Target, a type II toxin-antitoxin system RelE/ParE family toxin from Adlercreutzia: MKYTLEFYETETGSCPVADFLISLPAKARRKATTYFEVLEEGGPNLREPYTKHLRDGLYELRCQCGQDTMRFIFFYFENRIIAATNGFREKTRKTPARELRLADERRKDYVRRYSNEA

Starting nanobody binder, numbered sequentially along its chain: QVQLVESGGGLVQAGGSLRLSCAASGFIGSILVMAWFRRAPGKEREFVAAIVTSDGETFYTDSVKGRFTISRDHAKNTVSLQMNSLRPEDTAVYYCAALSFLYFREERVRYWGQGTRVTVSA

Modelled complex:
Amino acid sequence: MKYTLEFYETETGSCPVADFLISLPAKARRKATTYFEVLEEGGPNLREPYTKHLRDGLYELRCQCGQDTMRFIFFYFENRIIAATNGFREKTRKTPARELRLADERRKDYVRRYSNEA
Amino acid sequence: QVQLVESGGGLVQAGGSLRLSCAASGFIGSILVMAWFRRAPGKEREFVAAIVTSDGETFYTDSVKGRFTISRDHAKNTVSLQMNSLRPEDTAVYYCAALSFLYFREERVRYWGQGTRVTVSA
């Protein structure tokens, strides 16, 4: 099964992951892009340390950039991978509860808007 | 919400120059890359050039390097493609594109313009 990566967009067209990438220095942005390409190519076969299952179908992509790790929460919808939140540099292993709640809210919004495609 | 309108296409002799422009309206600010793609008769749409909106980093397909220059005018919210030393194989419909990703495949394009035709005669 081939997967296509997308970034979550709000109804007004705002794209949080793209906004985060815009804010990064060029080197970090290219690094994150490479990890997104690897995620798209590998899909469900990509495992730790690159991806981690969090809960309830939410997953974390871990992008190593220098001494920092950028984390992005994503989920699957049909044959698509939807990057829901931008991660930030995090020294701990745990994903903040706020990021998980945000990702879940965005997943619900995405599914609501795209469930009627058939 | 984002509308892209290309202009500047036309007929030009080989070795000549042409400047394409893309006016963007309704931009929300989540667009990481502005790019040009082209579709030659009977072929698939292919990447030509891209510019990152935040820092101006540019990318080009190999066949146009040194001949084409992509640039952005902040004041007019436009992206341009200066095409020099044109060849007949550059004949195509050129499309302005907006992407949220540094992966320049047409499947990644969020918004397309309608296209502008460039014909390069021998």

All structures and changes in binding described here are computed predictions, unconfirmed by measurement.

## Mutant 1: position 57

Q: Does mutating the binder's glutamate 57 to aspartate, in CDR2, raise predicted binding?

A: It doesn't; it lowers it. Glu57 forms a salt bridge with Arg30 on a target helix, whereas the mutant cannot be placed confidently. Aspartate keeps the charge but is one carbon shorter, so reach may matter. The parent, meaning the best design so far, stays unchanged.

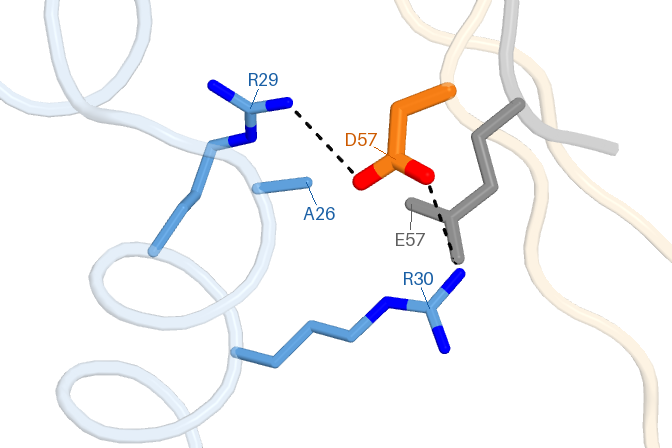
Glutamate 57 to aspartate, with the old side chain gray, the new one orange, and target Ala26, Arg29 and Arg30 blue. Throughout, dashed lines are the polar contacts of just the one model drawn; the text counts only contacts that most of the models share.

## Mutant 2: position 110

Q: What does arginine 110 to lysine, in CDR3, do to the modelled strength of the complex?

A: Nothing notable. Arg110 packs against and forms a salt bridge with target Glu9, and hydrogen-bonds to the backbone of target Gly13. Lysine retains only the salt bridge, suggesting that positive charge is enough here. The parent keeps arginine.

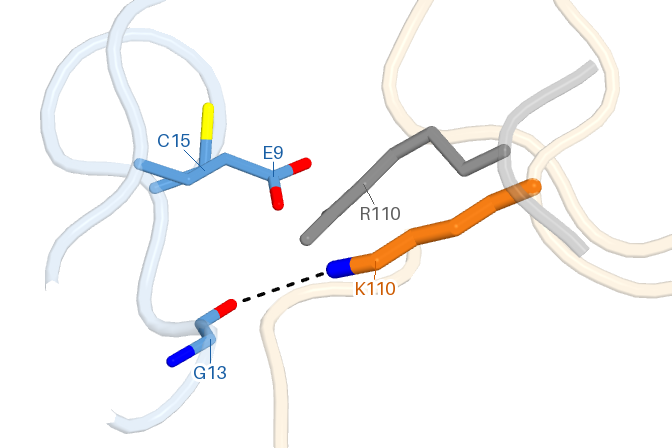
Arginine 110 to lysine, with target Glu9, Gly13 and Cys15.

## Mutant 3: position 100

Q: Up, down, or flat: how does serine 100 to glycine, in CDR3, affect predicted binding?

A: Sharply down, so serine stays. Ser100 only grazes target Phe7, Cys15, Ala18 and Leu21, and the mutant has no reliable pose. Such light contacts hardly explain the drop; glycine may make the loop too flexible.

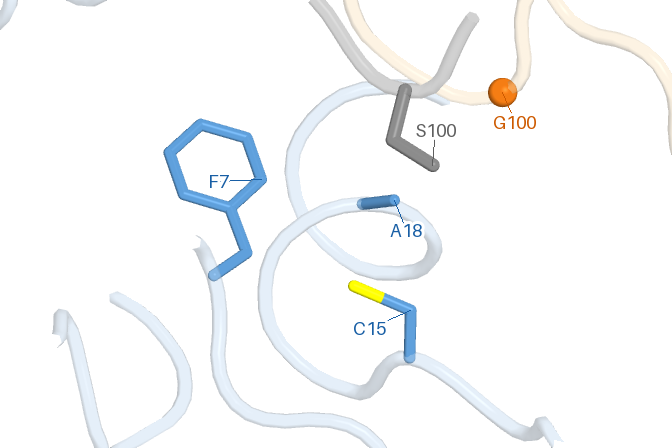
Serine 100 to glycine, with target Phe7, Cys15 and Ala18.

## Mutant 4: position 55

Q: Does aspartate 55 to asparagine, in CDR2, raise computed binding?

A: It doesn't; it lowers it greatly. Asp55 makes a salt bridge with Arg29 on a target helix, and the mutant's placement is uncertain. Asparagine is similar in size but neutral, which points to charge as the requirement. Asp55 stays.

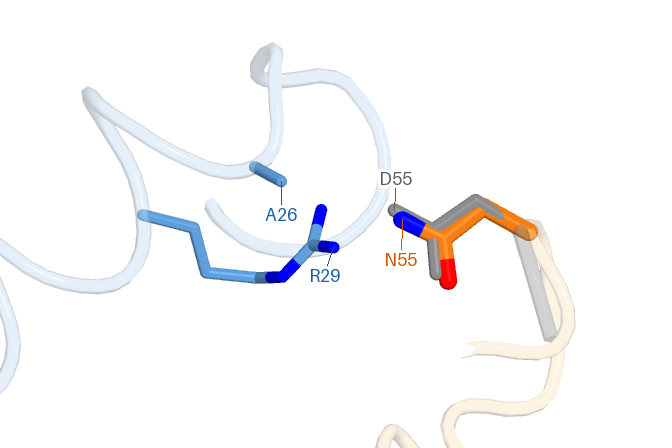
Aspartate 55 to asparagine, laid onto the parent's pose, with target Ala26 and Arg29.

## Mutant 5: position 32

Q: What does leucine 32 to arginine, in CDR1, do to the predicted strength of the complex?

A: Weakens it, so leucine remains. Leu32 rests against target Leu21, Ile22 and Arg29, while the mutant yields no dependable structure. A positive charge probably suits neither the hydrophobic patch nor the target arginine beside it.

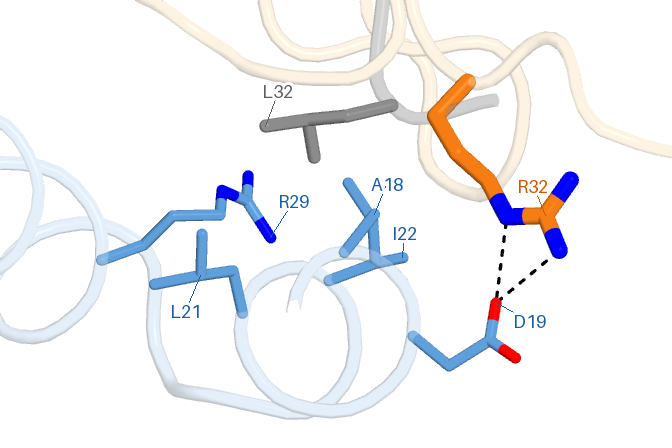
Leucine 32 to arginine, with target Ala18, Asp19, Leu21, Ile22 and Arg29.

## Mutant 6: position 32

Q: Up, down, or flat: how does leucine 32 to tyrosine affect expected binding?

A: Down, and leucine again remains. With no trustworthy pose, tyrosine's contacts are unknown. Both replacements are larger and more polar than leucine, so the surface at target Leu21 and Ile22 seems to prefer a compact hydrophobic partner.

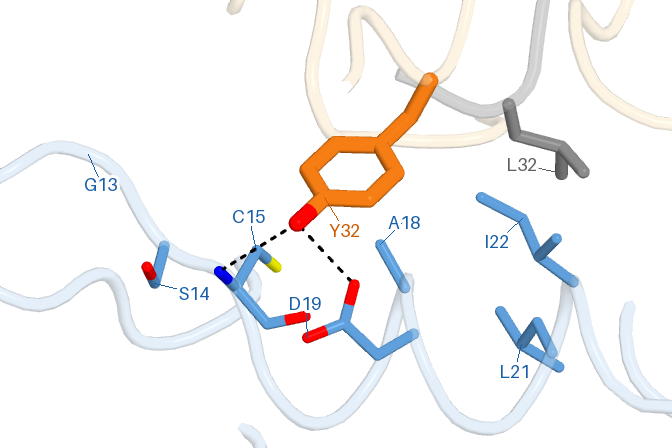
Leucine 32 to tyrosine, with target residues including Cys15, Ala18, Leu21 and Ile22.

## Mutant 7: position 100

Q: Does serine 100 to threonine raise predicted binding?

A: It does. Where serine merely brushes the target, threonine packs against target Ala18, although binder Arg110 loses its hydrogen bond to the target's Gly13 backbone. The added methyl group plausibly fills empty space. This mutant becomes the parent.

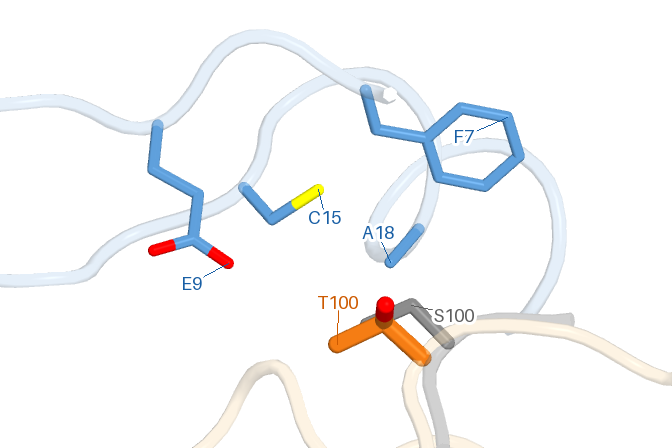
Serine 100 to threonine, with target Phe7, Glu9, Cys15 and Ala18.

## Mutant 8: position 101

Q: What does phenylalanine 101 to tryptophan, in CDR3, do to the computed strength of the complex?

A: Nothing notable. In this parent, Phe101 lies against target strand residues Leu5 and Phe7. Tryptophan keeps these contacts and also reaches target Phe36, but either ring apparently covers this hydrophobic patch adequately. Phe101 stays.

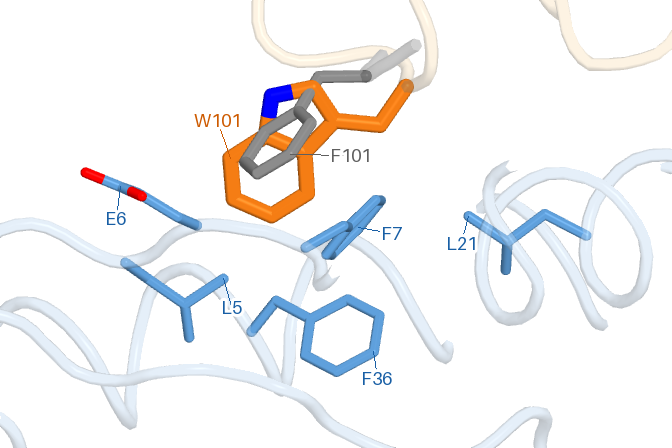
Phenylalanine 101 to tryptophan, with target Leu5, Glu6, Phe7, Leu21 and Phe36.

## Mutant 9: position 100

Q: Up, down, or flat: how does threonine 100 to tyrosine affect modelled binding?

A: Up. Tyrosine keeps threonine's contact with target Ala18, extends across target Phe7, Glu9 and Cys15, and hydrogen-bonds to Glu9. Binder Arg108 loses its hydrogen bond to the target's Leu5 backbone. The trend from glycine through serine and threonine to tyrosine suggests that filling this space helps. Tyr100 passes into the new parent.

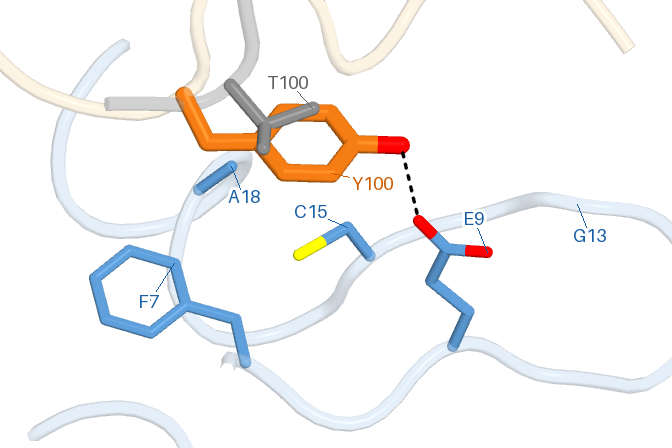
Threonine 100 to tyrosine, with target Phe7, Glu9, Gly13, Cys15 and Ala18.

## Mutant 10: position 103

Q: Does tyrosine 103 to arginine, in CDR3, raise predicted binding?

A: It does. Tyr103 leans on Glu37 of a target helix. Arginine packs against both target Thr33 and Glu37 and adds a salt bridge to the latter, so complementary charge is the likely benefit. Meanwhile, binder Tyr100 shifts its hydrogen bond from target Glu9 to the Gly13 backbone. This mutant becomes the parent.

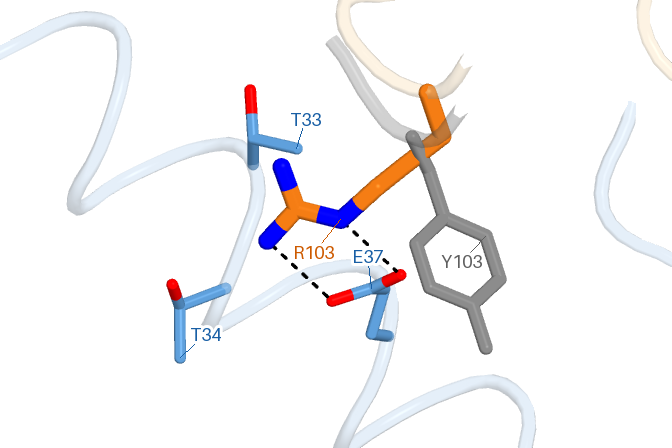
Tyrosine 103 to arginine, with target Thr33, Thr34 and Glu37.

## Mutant 11: position 105

Q: What does arginine 105 to lysine, in CDR3, do to the expected strength of the complex?

A: Nothing notable. Arg105 has a salt bridge with target Glu37, while lysine makes no lasting contact. The bridge may be dispensable because binder Arg103 also pairs with that glutamate. The parent is unchanged.

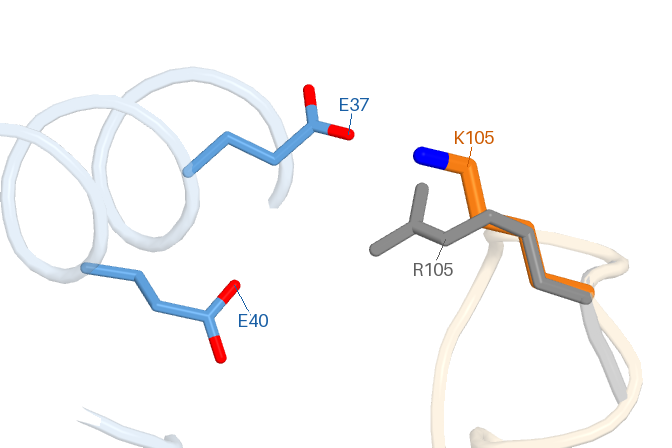
Arginine 105 to lysine, with target Glu37 and Glu40.

## Mutant 12: position 108

Q: Up, down, or flat: how does arginine 108 to glycine, in CDR3, affect computed binding?

A: Down, so arginine stays. In the current parent, Arg108 hydrogen-bonds to the target's Leu5 backbone and forms a salt bridge with target Glu40; glycine does neither. Binder Arg103 gains a bridge to Glu40 but loses its packing against target Thr33 and Glu37, and binder Tyr100 switches its hydrogen bond from target Gly13 back to Glu9. This rearrangement apparently cannot make up for the missing side chain.

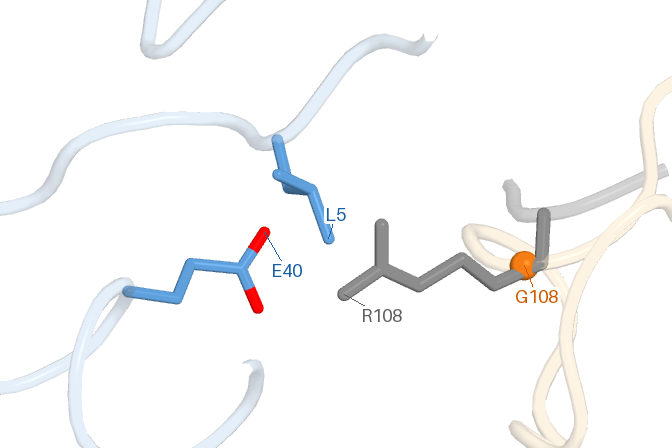
Arginine 108 to glycine, with target Leu5 and Glu40.

## Mutant 13: position 111

Q: Does tyrosine 111 to phenylalanine, in CDR3, raise predicted binding?

A: It doesn't; the prediction is flat. Tyr111 only skims target Glu9, and phenylalanine has no consistent contact, so the hydroxyl seems unimportant. Binder Ser54 gains packing against target Ile22 without evident benefit. The parent keeps tyrosine.

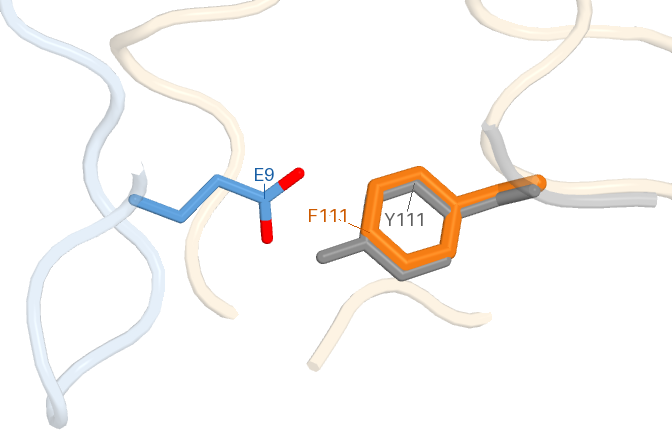
Tyrosine 111 to phenylalanine, with target Glu9.

## Mutant 14: position 57

Q: What does glutamate 57 to tyrosine do to the modelled strength of the complex?

A: Weakens it. The salt bridge to target Arg30 disappears, and tyrosine finds no stable contact in its place. Since aspartate also falls short, this position appears to need both negative charge and glutamate's length. Glu57 stays.

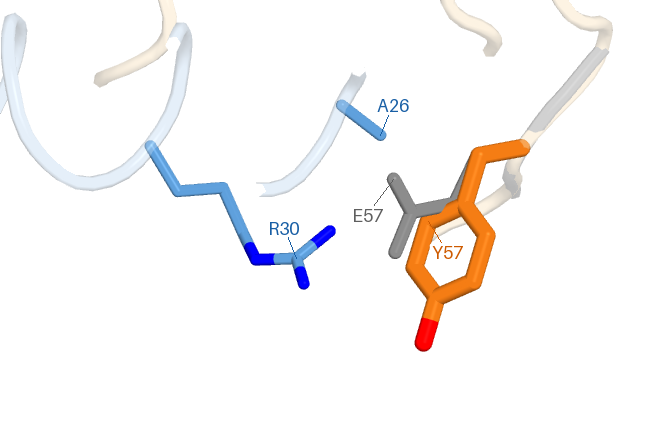
Glutamate 57 to tyrosine, with target Ala26 and Arg30.

## Mutant 15: position 30

Q: Up, down, or flat: how does serine 30 to valine, in CDR1, affect predicted binding?

A: Far down, so serine stays. Ser30 nestles against target loop residues Ser14 and Cys15, hydrogen-bonding to the Cys15 backbone and to target Asp19. Valine instead contacts target Ile22, as does binder Ser54. Target Arg29 also loses its packing with binder Leu32 and its hydrogen bond with Ser54. Replacing a small hydroxyl-bearing side chain with a branched, nonpolar one probably removes an anchor and unsettles nearby contacts.

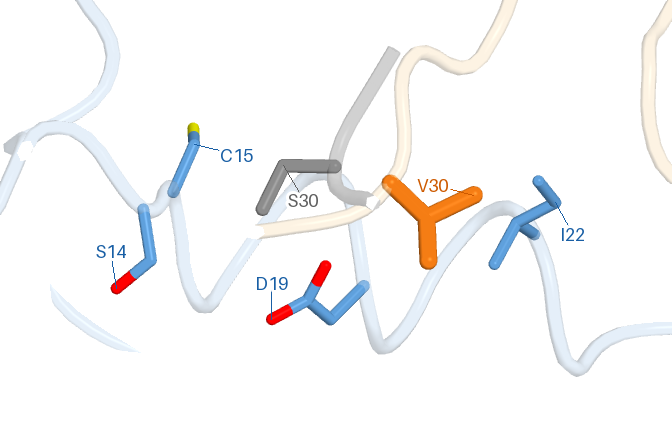
Serine 30 to valine, with target Ser14, Cys15, Asp19 and Ile22.

## Mutant 16: position 105

Q: Does arginine 105 to histidine raise computed binding?

A: It doesn't; computed binding is flat. Histidine gives up the salt bridge to target Glu37 and forms no persistent contact. As with lysine, this suggests that the bridge contributes little. The parent keeps arginine.

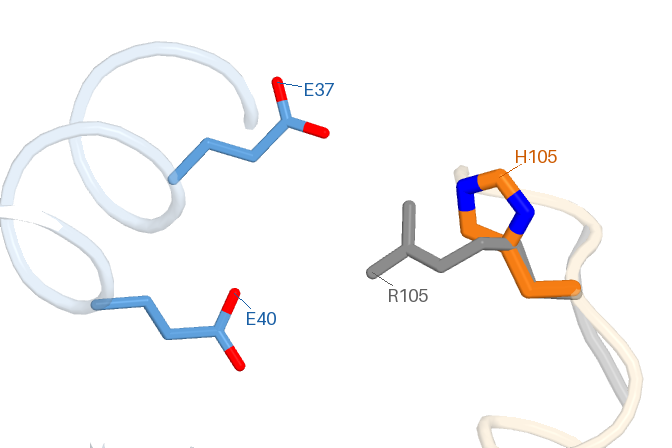
Arginine 105 to histidine, with target Glu37 and Glu40.

## What the predictions favor

The best design is mutant 10, which differs from the start by serine 100 to tyrosine and tyrosine 103 to arginine. It is predicted to bind far better than the start, and its interface is modelled with confidence.

Final sequence: QVQLVESGGGLVQAGGSLRLSCAASGFIGSILVMAWFRRAPGKEREFVAAIVTSDGETFYTDSVKGRFTISRDHAKNTVSLQMNSLRPEDTAVYYCAALYFLRFREERVRYWGQGTRVTVSA

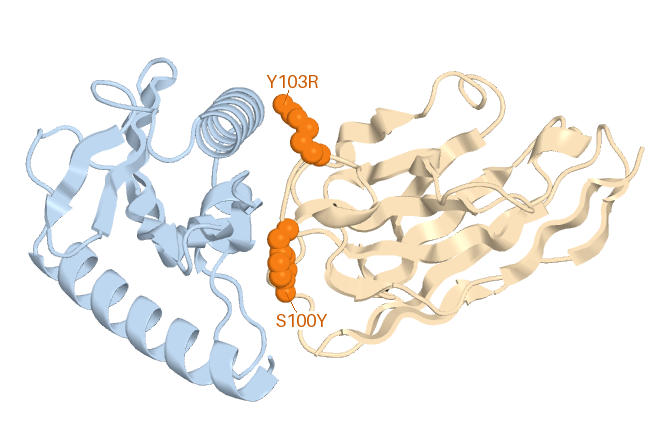
The whole final complex, with the target pale blue, the binder pale orange, and the changed side chains, Tyr100 and Arg103, as orange spheres.

In CDR3, the predictions favor a large side chain at position 100, with tyrosine the best of those tried against target Glu9, Cys15 and Ala18. Either phenylalanine or tryptophan at 101 suits the patch around target Leu5 and Phe7. The target's glutamates call for positive partners: arginine at 103 for Glu37, arginine at 108 for Glu40, and arginine or lysine at 110 for Glu9. Binder Leu102 also packs along the target helix but is untested, while positions 105 and 111 tolerate the mutations tried.

In CDR1 and CDR2, the predictions favor a small hydrogen-bonding serine at 30, a hydrophobic leucine at 32, and aspartate at 55 and glutamate at 57 facing target Arg29 and Arg30. The largest predicted losses come from valine at 30, neutral asparagine at 55 and glycine at 100. Also best avoided are bulky polar residues at 32, a shorter or uncharged side chain at 57, and removal of the side chain at 108.